Student: The target is a secreted protein from Actinomycetes: MTVTGKRARTVITAALAATGAAGLLATTAQPAAAQAVPCVQKIAVVNNGGFTMNFQITTREGALSAATDTYPINQWRLVDLSSTALPEGSDVRPLVHATAGNDELGNVFVSYCTNGQTATYTASGTTLDYQVTLLT

The starting design is a 76-residue minibinder: MSEKMKKLLEKAKKLFDNDPEAFKKFIKENPELAKIPFKDKDGEIKPFKFDPDGGSGDATLKEAAEVFIQVVKNAV

Co-folded model of the target and the binder:
Amino acid sequence: MTVTGKRARTVITAALAATGAAGLLATTAQPAAAQAVPCVQKIAVVNNGGFTMNFQITTREGALSAATDTYPINQWRLVDLSSTALPEGSDVRPLVHATAGNDELGNVFVSYCTNGQTATYTASGTTLDYQVTLLT
Amino acid sequence: MSEKMKKLLEKAKKLFDNDPEAFKKFIKENPELAKIPFKDKDGEIKPFKFDPDGGSGDATLKEAAEVFIQVVKNAV
């Protein structure tokens, strides 16, 4: 039986020094939040533009959520990703639709996880020249 | 960030952590907080007038506060 697990392992179980192989096990010990990509459950987009807009959430693969209603300057909409069909673990960003203007993608992706946290972007500029920027 | 904005942000964070309902009242009682100086893509400072009631109908007060705090953190 050519079991992958097996391991010759007896030979490669040099990892047996779980503590002494701190370098090896460092890969396991740092999984703490410091190693995790910050992930969020919710995306908000604040309209800081001179136009009305709505947005969808898109993934790196191009999947799309339902769009929000159209809303004016100074307002915001929040999408709870757990209410969408988008899979947990996806990299997501907003796709903003300016009324009678351009569509723009969020400048960076964030990862989706079910932790209750919110990432907030602003849309700022004109219908033909605006950016959608993640607030940090 | 101006010293006044720093103090207001610290107070808002404390209210948010302890009493989110008081946070919304605090913003309504201090409308100048809603005019946050924000730097746009060209480096120009423009006032952002955050509307705490301007979210979707199902957004919670906690979610509104989170959005507000993130906006204020990125103010000039």
């Amino acid at each position: 039986m050519t079991v992958t697990g097996k391991r010759a392992r007896t030979v490669i179980t040099a990892a047996l020094a779980a503590t002494g192989a701190a370098g090896l096990l460092a890969t396991t010990a740092q999984p703490a939040a410091a190693q995790a990509v910050p992930c969020v459950q919710k995306i908000a987009v604040v309209n800081n533009g001179g136009f009305t807009m709505n947005f969808q959430i898109t993934t790196r693969e191009g999947a799309l959520s339902a769009a929000t209603d159209t809303y004016p300057i100074n307002q915001w909409r929040l999408v709870d990703l757990s209410s969408t069909a988008l899979p947990e673990g996806s990299d997501v960003r907003p796709l903003v639709h300016a009324t009678a203007g351009n569509d723009e993608l969020g400048n960076v992706f964030v990862s989706y996880c079910t932790n209750g946290q919110t990432a907030t972007y602003t849309a700022s500029g004109t219908t033909l020249d605006y950016q959608v920027t993640l607030l940090t | 960030m101006s010293e006044k904005m720093k103090k207001l942000l610290e107070k808002a964070k404390k209210l948010f952590d302890n009493d989110p309902e008081a946070f919304k009242k605090f913003i309504k009682e201090n409308p100048e907080l809603a005019k946050i100086p924000f730097k746009d893509k060209d480096g120009e400072i423009k006032p952002f007038k955050f509307d705490p009631d301007g979210g979707s109908g199902d957004a919670t007060l906690k979610e509104a506060a989170e959005v507000f705090i993130q906006v204020v953190k990125n103010a000039v």

How does it sit?

Tutor: Every structure and binding effect here is inferred by computation, not observed. Binder F50, A59, A64 and V67 gather around target W76, whose backbone hydrogen-bonds to the binder's loop at G54. On the binder's third helix, E63 pairs with target K42, and Q70 bonds to target T118 and T120. From the binder's strands, K41 reaches target D129, and F48 rests against target V46 and N48. This design is our first template, meaning the best so far.

Student: Loop residue D51 hydrogen-bonds to target N74 and W76, while E63 touches target L78 and salt-bridges to K42. After D51L/E63R, does predicted binding go down?

Tutor: Yes, sharply, and the mutant has no reliable pose. Arginine probably clashes in charge with target K42, but this pair cannot separate the two edits.

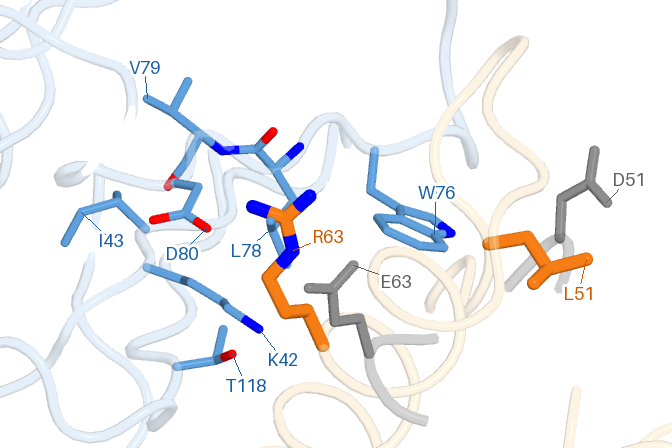
D51L/E63R laid onto the template's pose, with old side chains gray, new ones orange, and target residues including K42, W76 and L78 blue. Dashes in these pictures mark polar contacts in a single prediction; the discussion ignores those that don't recur across predictions.

Student: Loop residue G55 only grazes target W76 and R77. Is G55V predicted to be favourable?

Tutor: No, unfavourable, and the binder's placement becomes uncertain. The loop may need a bend that glycine allows and branched valine resists.

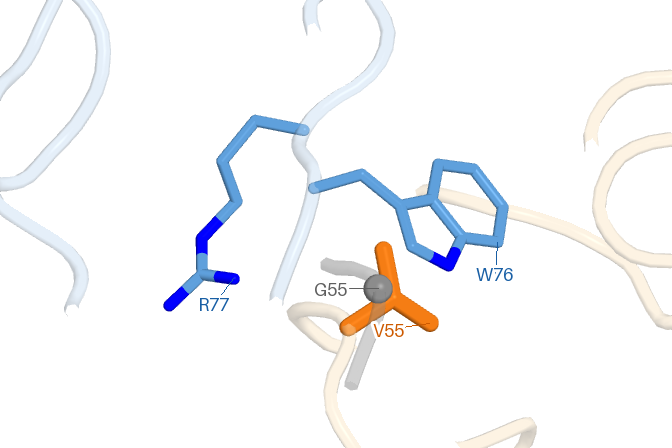
G55V beside target W76 and R77.

Student: A64, on the third helix, lies against target W76. Does A64I sacrifice binding strength?

Tutor: No, predicted strength improves, and this becomes the template. Isoleucine still meets W76, probably covering more of its ring. Binder S56 gains hydrogen bonds to the backbone of target W76 and L78, while binder D51 loses its bonds to target N74 and W76.

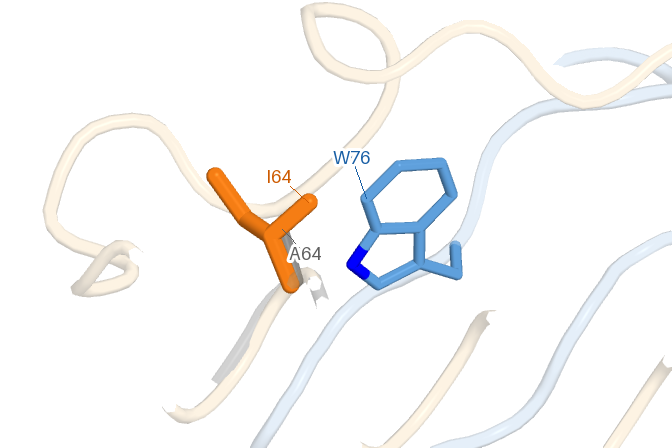
A64I beside target W76.

Student: E63 holds its salt bridge to target K42, next to L78. After E63L, does predicted binding go down?

Tutor: Yes, steeply, with no convincing pose. Leucine might suit the greasy target L78, but it cannot pair with a lysine, which suggests the charge matters.

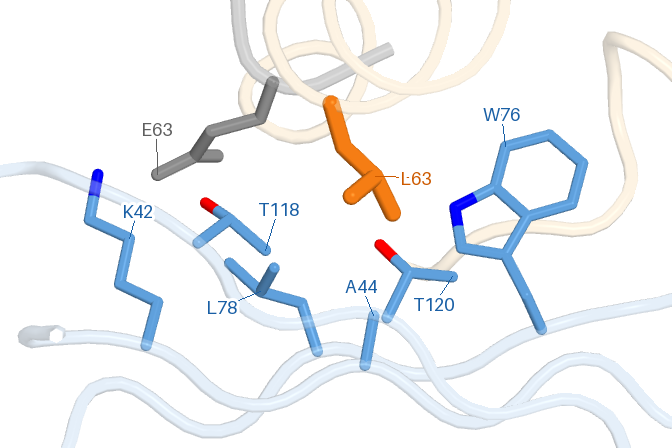
E63L near target K42, W76 and L78.

Student: F38, in the first strand, leans on target T122 and L135. Is F38L a favourable change?

Tutor: Yes, the prediction is strongly favourable, and the template takes it up. Leucine merely brushes target N48, but binder K41 gains a backbone hydrogen bond to target S124, and binder K46 settles against target N48. Perhaps the smaller side chain lets the strands seat better.

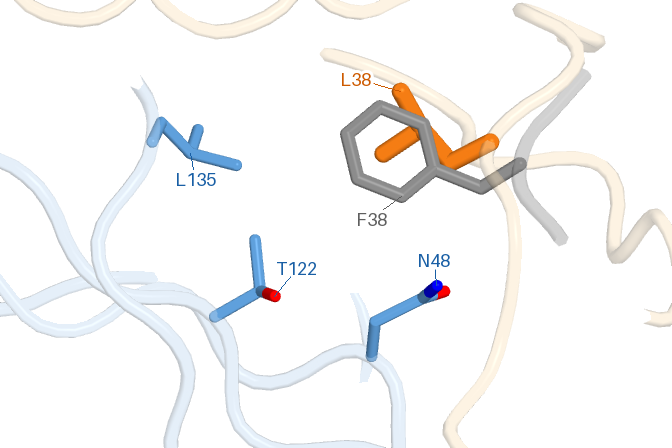
F38L with target N48, T122 and L135.

Student: Loop residue K49 just reaches target N74. Does K49P sacrifice binding strength?

Tutor: Yes, much of the predicted strength goes. Proline rests on that asparagine, but binder K46 and F48 lose their hold on target N48. Its rigid ring may distort the neighbouring strand.

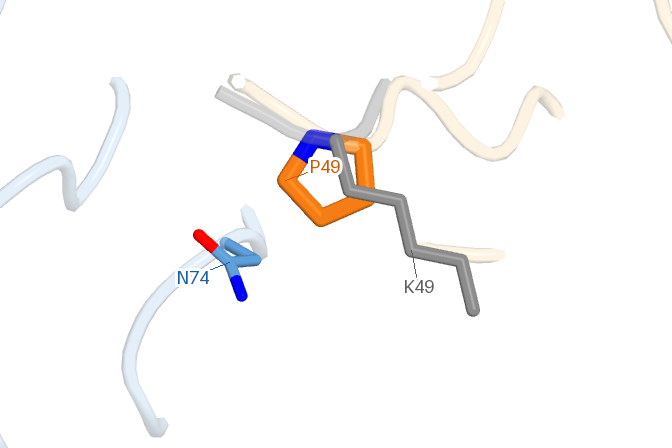
K49P beside target N74.

Student: F48, in the second strand, covers target V46, N48 and N74. After F48I, does modelled binding go down?

Tutor: Yes, it falls. Of those partners isoleucine keeps only N48, and new backbone hydrogen bonds elsewhere do not compensate. The broad ring seems to span this patch better.

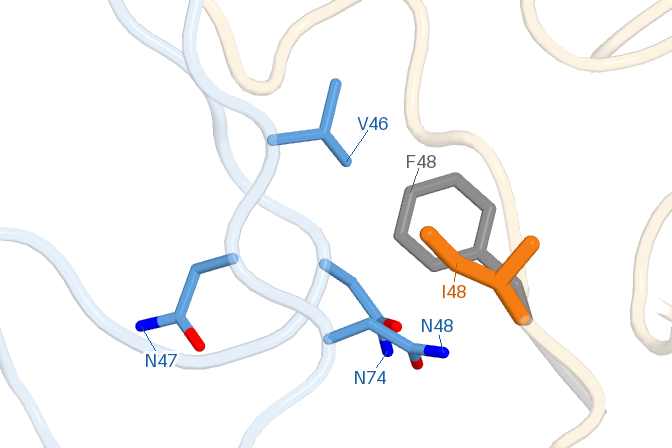
F48I with target V46, N47, N48 and N74.

Student: D40, in the first strand, skims target S124, and E66, on the third helix, hydrogen-bonds to target T118. Is D40S/E66D favourable?

Tutor: Yes, it is predicted to be, and both edits join the template. S40 lightly touches target N48, S124, G125 and Q131, while D66 loses the hydrogen bond and only grazes T118. These contacts do not explain the gain, and neither edit can be credited alone.

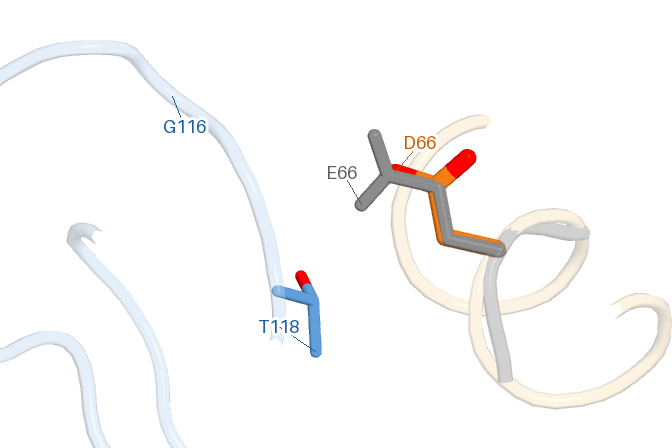
E66D near target G116 and T118.

Student: K49 now contacts target N74 and bonds to it through the backbone. Q70 hydrogen-bonds to target T118 and T120. Does K49N/Q70S sacrifice binding strength?

Tutor: No, predicted strength is roughly preserved, and the template stays. N49 keeps the same contacts, while S70 touches T120 without glutamine's hydrogen bonds. Those bonds appear dispensable, though shifts in bonding elsewhere may compensate.

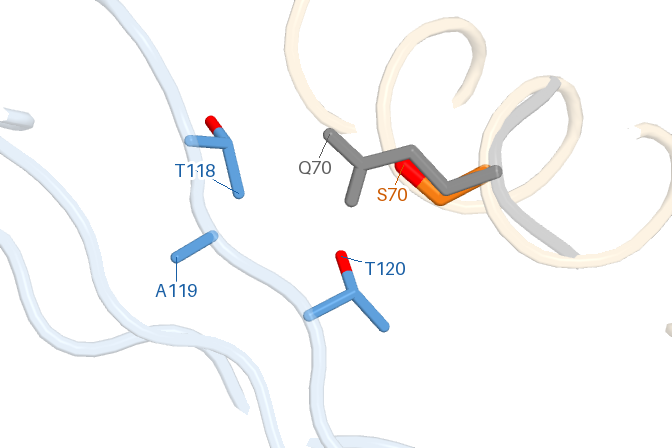
Q70S with target T118, A119 and T120.

Student: Loop residues G54 and S56 pair with the backbone of target W76, and S56 also bonds to target L78. After G54I/S56Y, does predicted binding go down?

Tutor: Yes, a long way. Both new residues lie against target Q75, and the tyrosine also meets W76, but those hydrogen bonds vanish. Bulk probably keeps the loop from aligning with the target's strand.

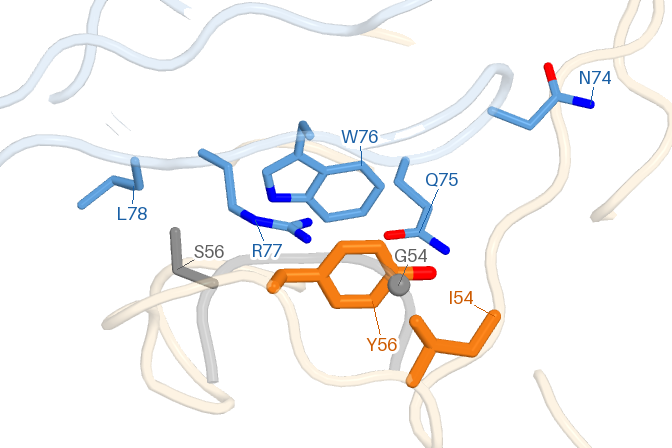
G54I/S56Y along target Q75, W76, R77 and L78.

Student: K49 has its backbone bond to target N74, and K73, on the third helix, hardly reaches target T136. Is K49E/K73M favourable?

Tutor: It is neutral in the prediction, so neither edit is kept. E49 retains the bond, and M73 makes no lasting contact. Tolerating a charge reversal suggests that binder position 49 works mainly through its backbone.

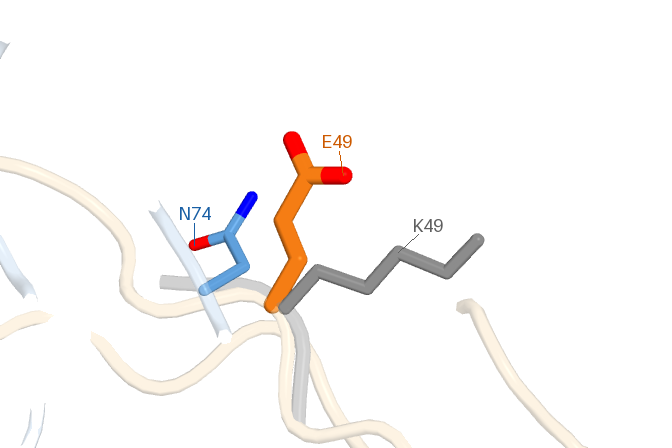
K49E beside target N74.

Student: L38 brushes target N48, and I64 sits on target W76. Does L38G/I64Y sacrifice binding strength?

Tutor: Yes, the predicted loss is large. Tyrosine still meets W76 and glycine grazes target N48 and S124, but binder K41 loses target S124 and Y130. Glycine may loosen the strand, tyrosine may crowd the tryptophan, or both.

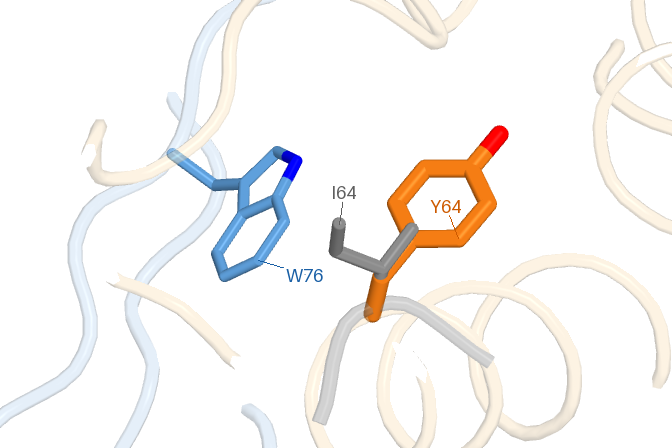
I64Y beside target W76.

Student: I45, in the second strand, has no consistent contact with the target. After I45V, does computed binding go down?

Tutor: No, it stays about level, and the template is unchanged. Valine makes no stable contact either, which is probably why the trim matters little.

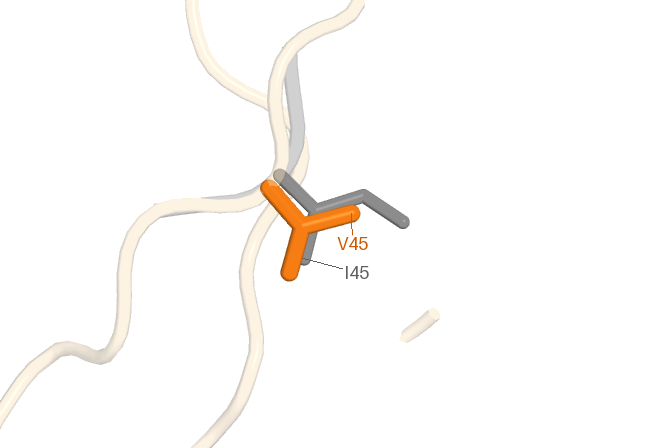
I45V, with no target residue near enough to draw.

Student: D66 only skims target T118. Is D66A a favourable change?

Tutor: It is predicted to be neither helpful nor harmful, so D66 stays. Alanine skims the same threonine, suggesting that no acid is needed here.

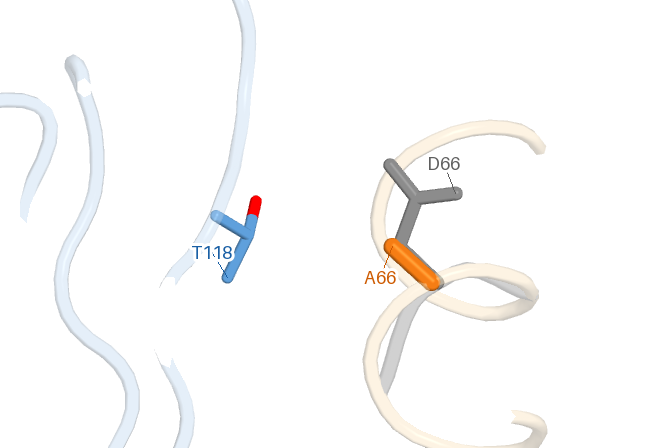
D66A beside target T118.

Student: I64 rests against target W76. Does I64W sacrifice binding strength?

Tutor: Yes, predicted strength drops. The new ring still touches W76, and binder F48 and S56 even gain contacts with target N47 and R77 respectively. Fit is the likely issue, with alanine too small and tryptophan too large.

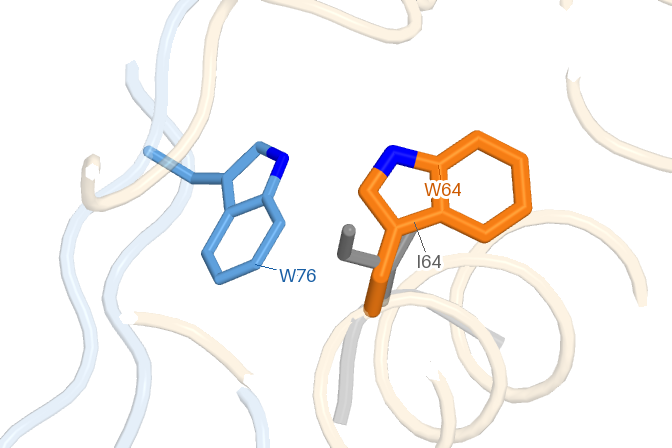
I64W beside target W76.

Student: K49 and G54 bond through their backbones to target N74 and W76 respectively. After K49H/G54I, does predicted binding go down?

Tutor: Yes, it declines. Histidine keeps lysine's contacts, but I54 only brushes target Q75. Binder G55 takes over the pairing with W76, and binder S56 loses its hydrogen bonds. Since position 49 tolerates asparagine and glutamate, G54I is the likelier cause, though it is not isolated.

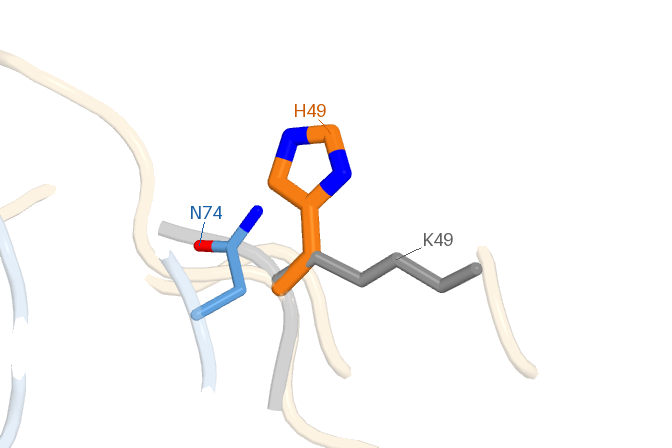
K49H beside target N74.

Student: L38 grazes target N48. K41 salt-bridges to target D129, lies along Y130 and Q131, and bonds to S124. Is L38P/K41T favourable?

Tutor: No, it is predicted to be highly unfavourable, leaving no dependable pose. Proline could break the strand, and threonine cannot supply the salt bridge, so either might be responsible.

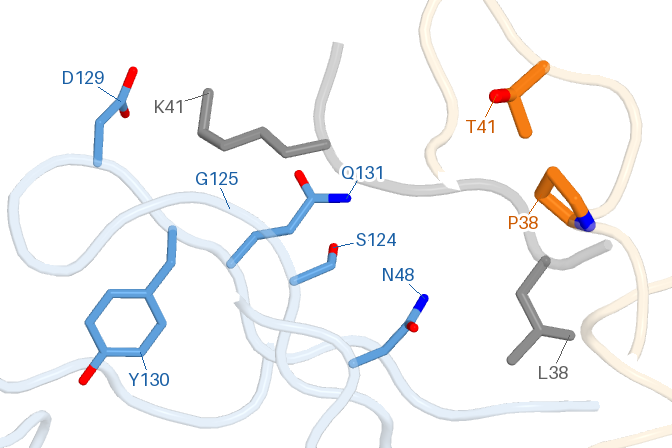
L38P/K41T laid onto the template's pose, near target N48, S124, D129, Y130 and Q131.

Student: E63 contacts target L78 and pairs with K42, but also sits near the target's negatively charged D80. Does E63R alone sacrifice binding strength?

Tutor: Yes, predicted strength falls heavily. Arginine finds no stable partner, the binder shifts, and its S56 and A59 lose contacts with target W76. Together with the leucine mutant, this suggests that attraction to target K42 outweighs any repulsion from D80.

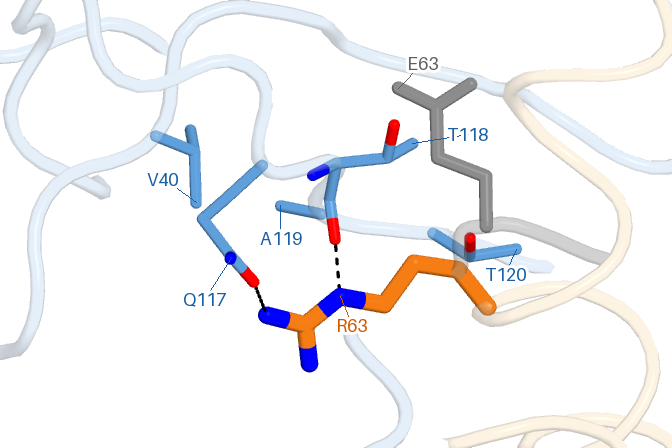
E63R, with the template laid onto the mutant's pose, near target V40, Q117, T118 and T120.

Student: Which design ranks best overall?

Tutor: The one carrying F38L/D40S/A64I/E66D, which has a confidently modelled interface and is predicted to bind far better than the start: MSEKMKKLLEKAKKLFDNDPEAFKKFIKENPELAKIPLKSKDGEIKPFKFDPDGGSGDATLKEIADVFIQVVKNAV

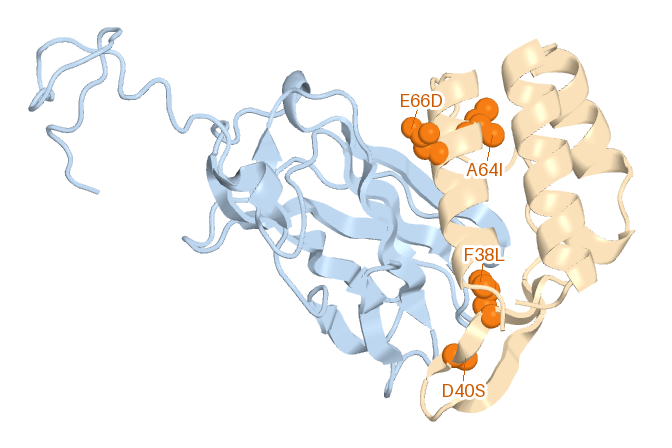
The whole final complex, with the target pale blue, the binder pale orange, and side chains that differ from the start as orange spheres.

Student: What does this target want from a binder?

Tutor: The predictions favour a hydrophobic cluster around target W76, built from binder F50, A59, I64 and V67, with isoleucine preferred to alanine or tryptophan at 64. They favour glutamate at binder 63 facing target K42, and phenylalanine at binder 48 across target V46, N48 and N74. Leucine beats phenylalanine at binder 38. Nearby, the best design keeps K41 against target D129, although no mutant isolates that lysine's contribution.

They also favour small residues at binder 54 to 56, where the loop pairs with the target's backbone. Binder positions 45, 66, 70 and 73 appear to tolerate the replacements tried, and 49 accepts asparagine or glutamate. The predictions argue against losing the acid at 63, putting proline at 49 or adding bulk at 54 to 56, and, less certainly, against glycine or proline at 38.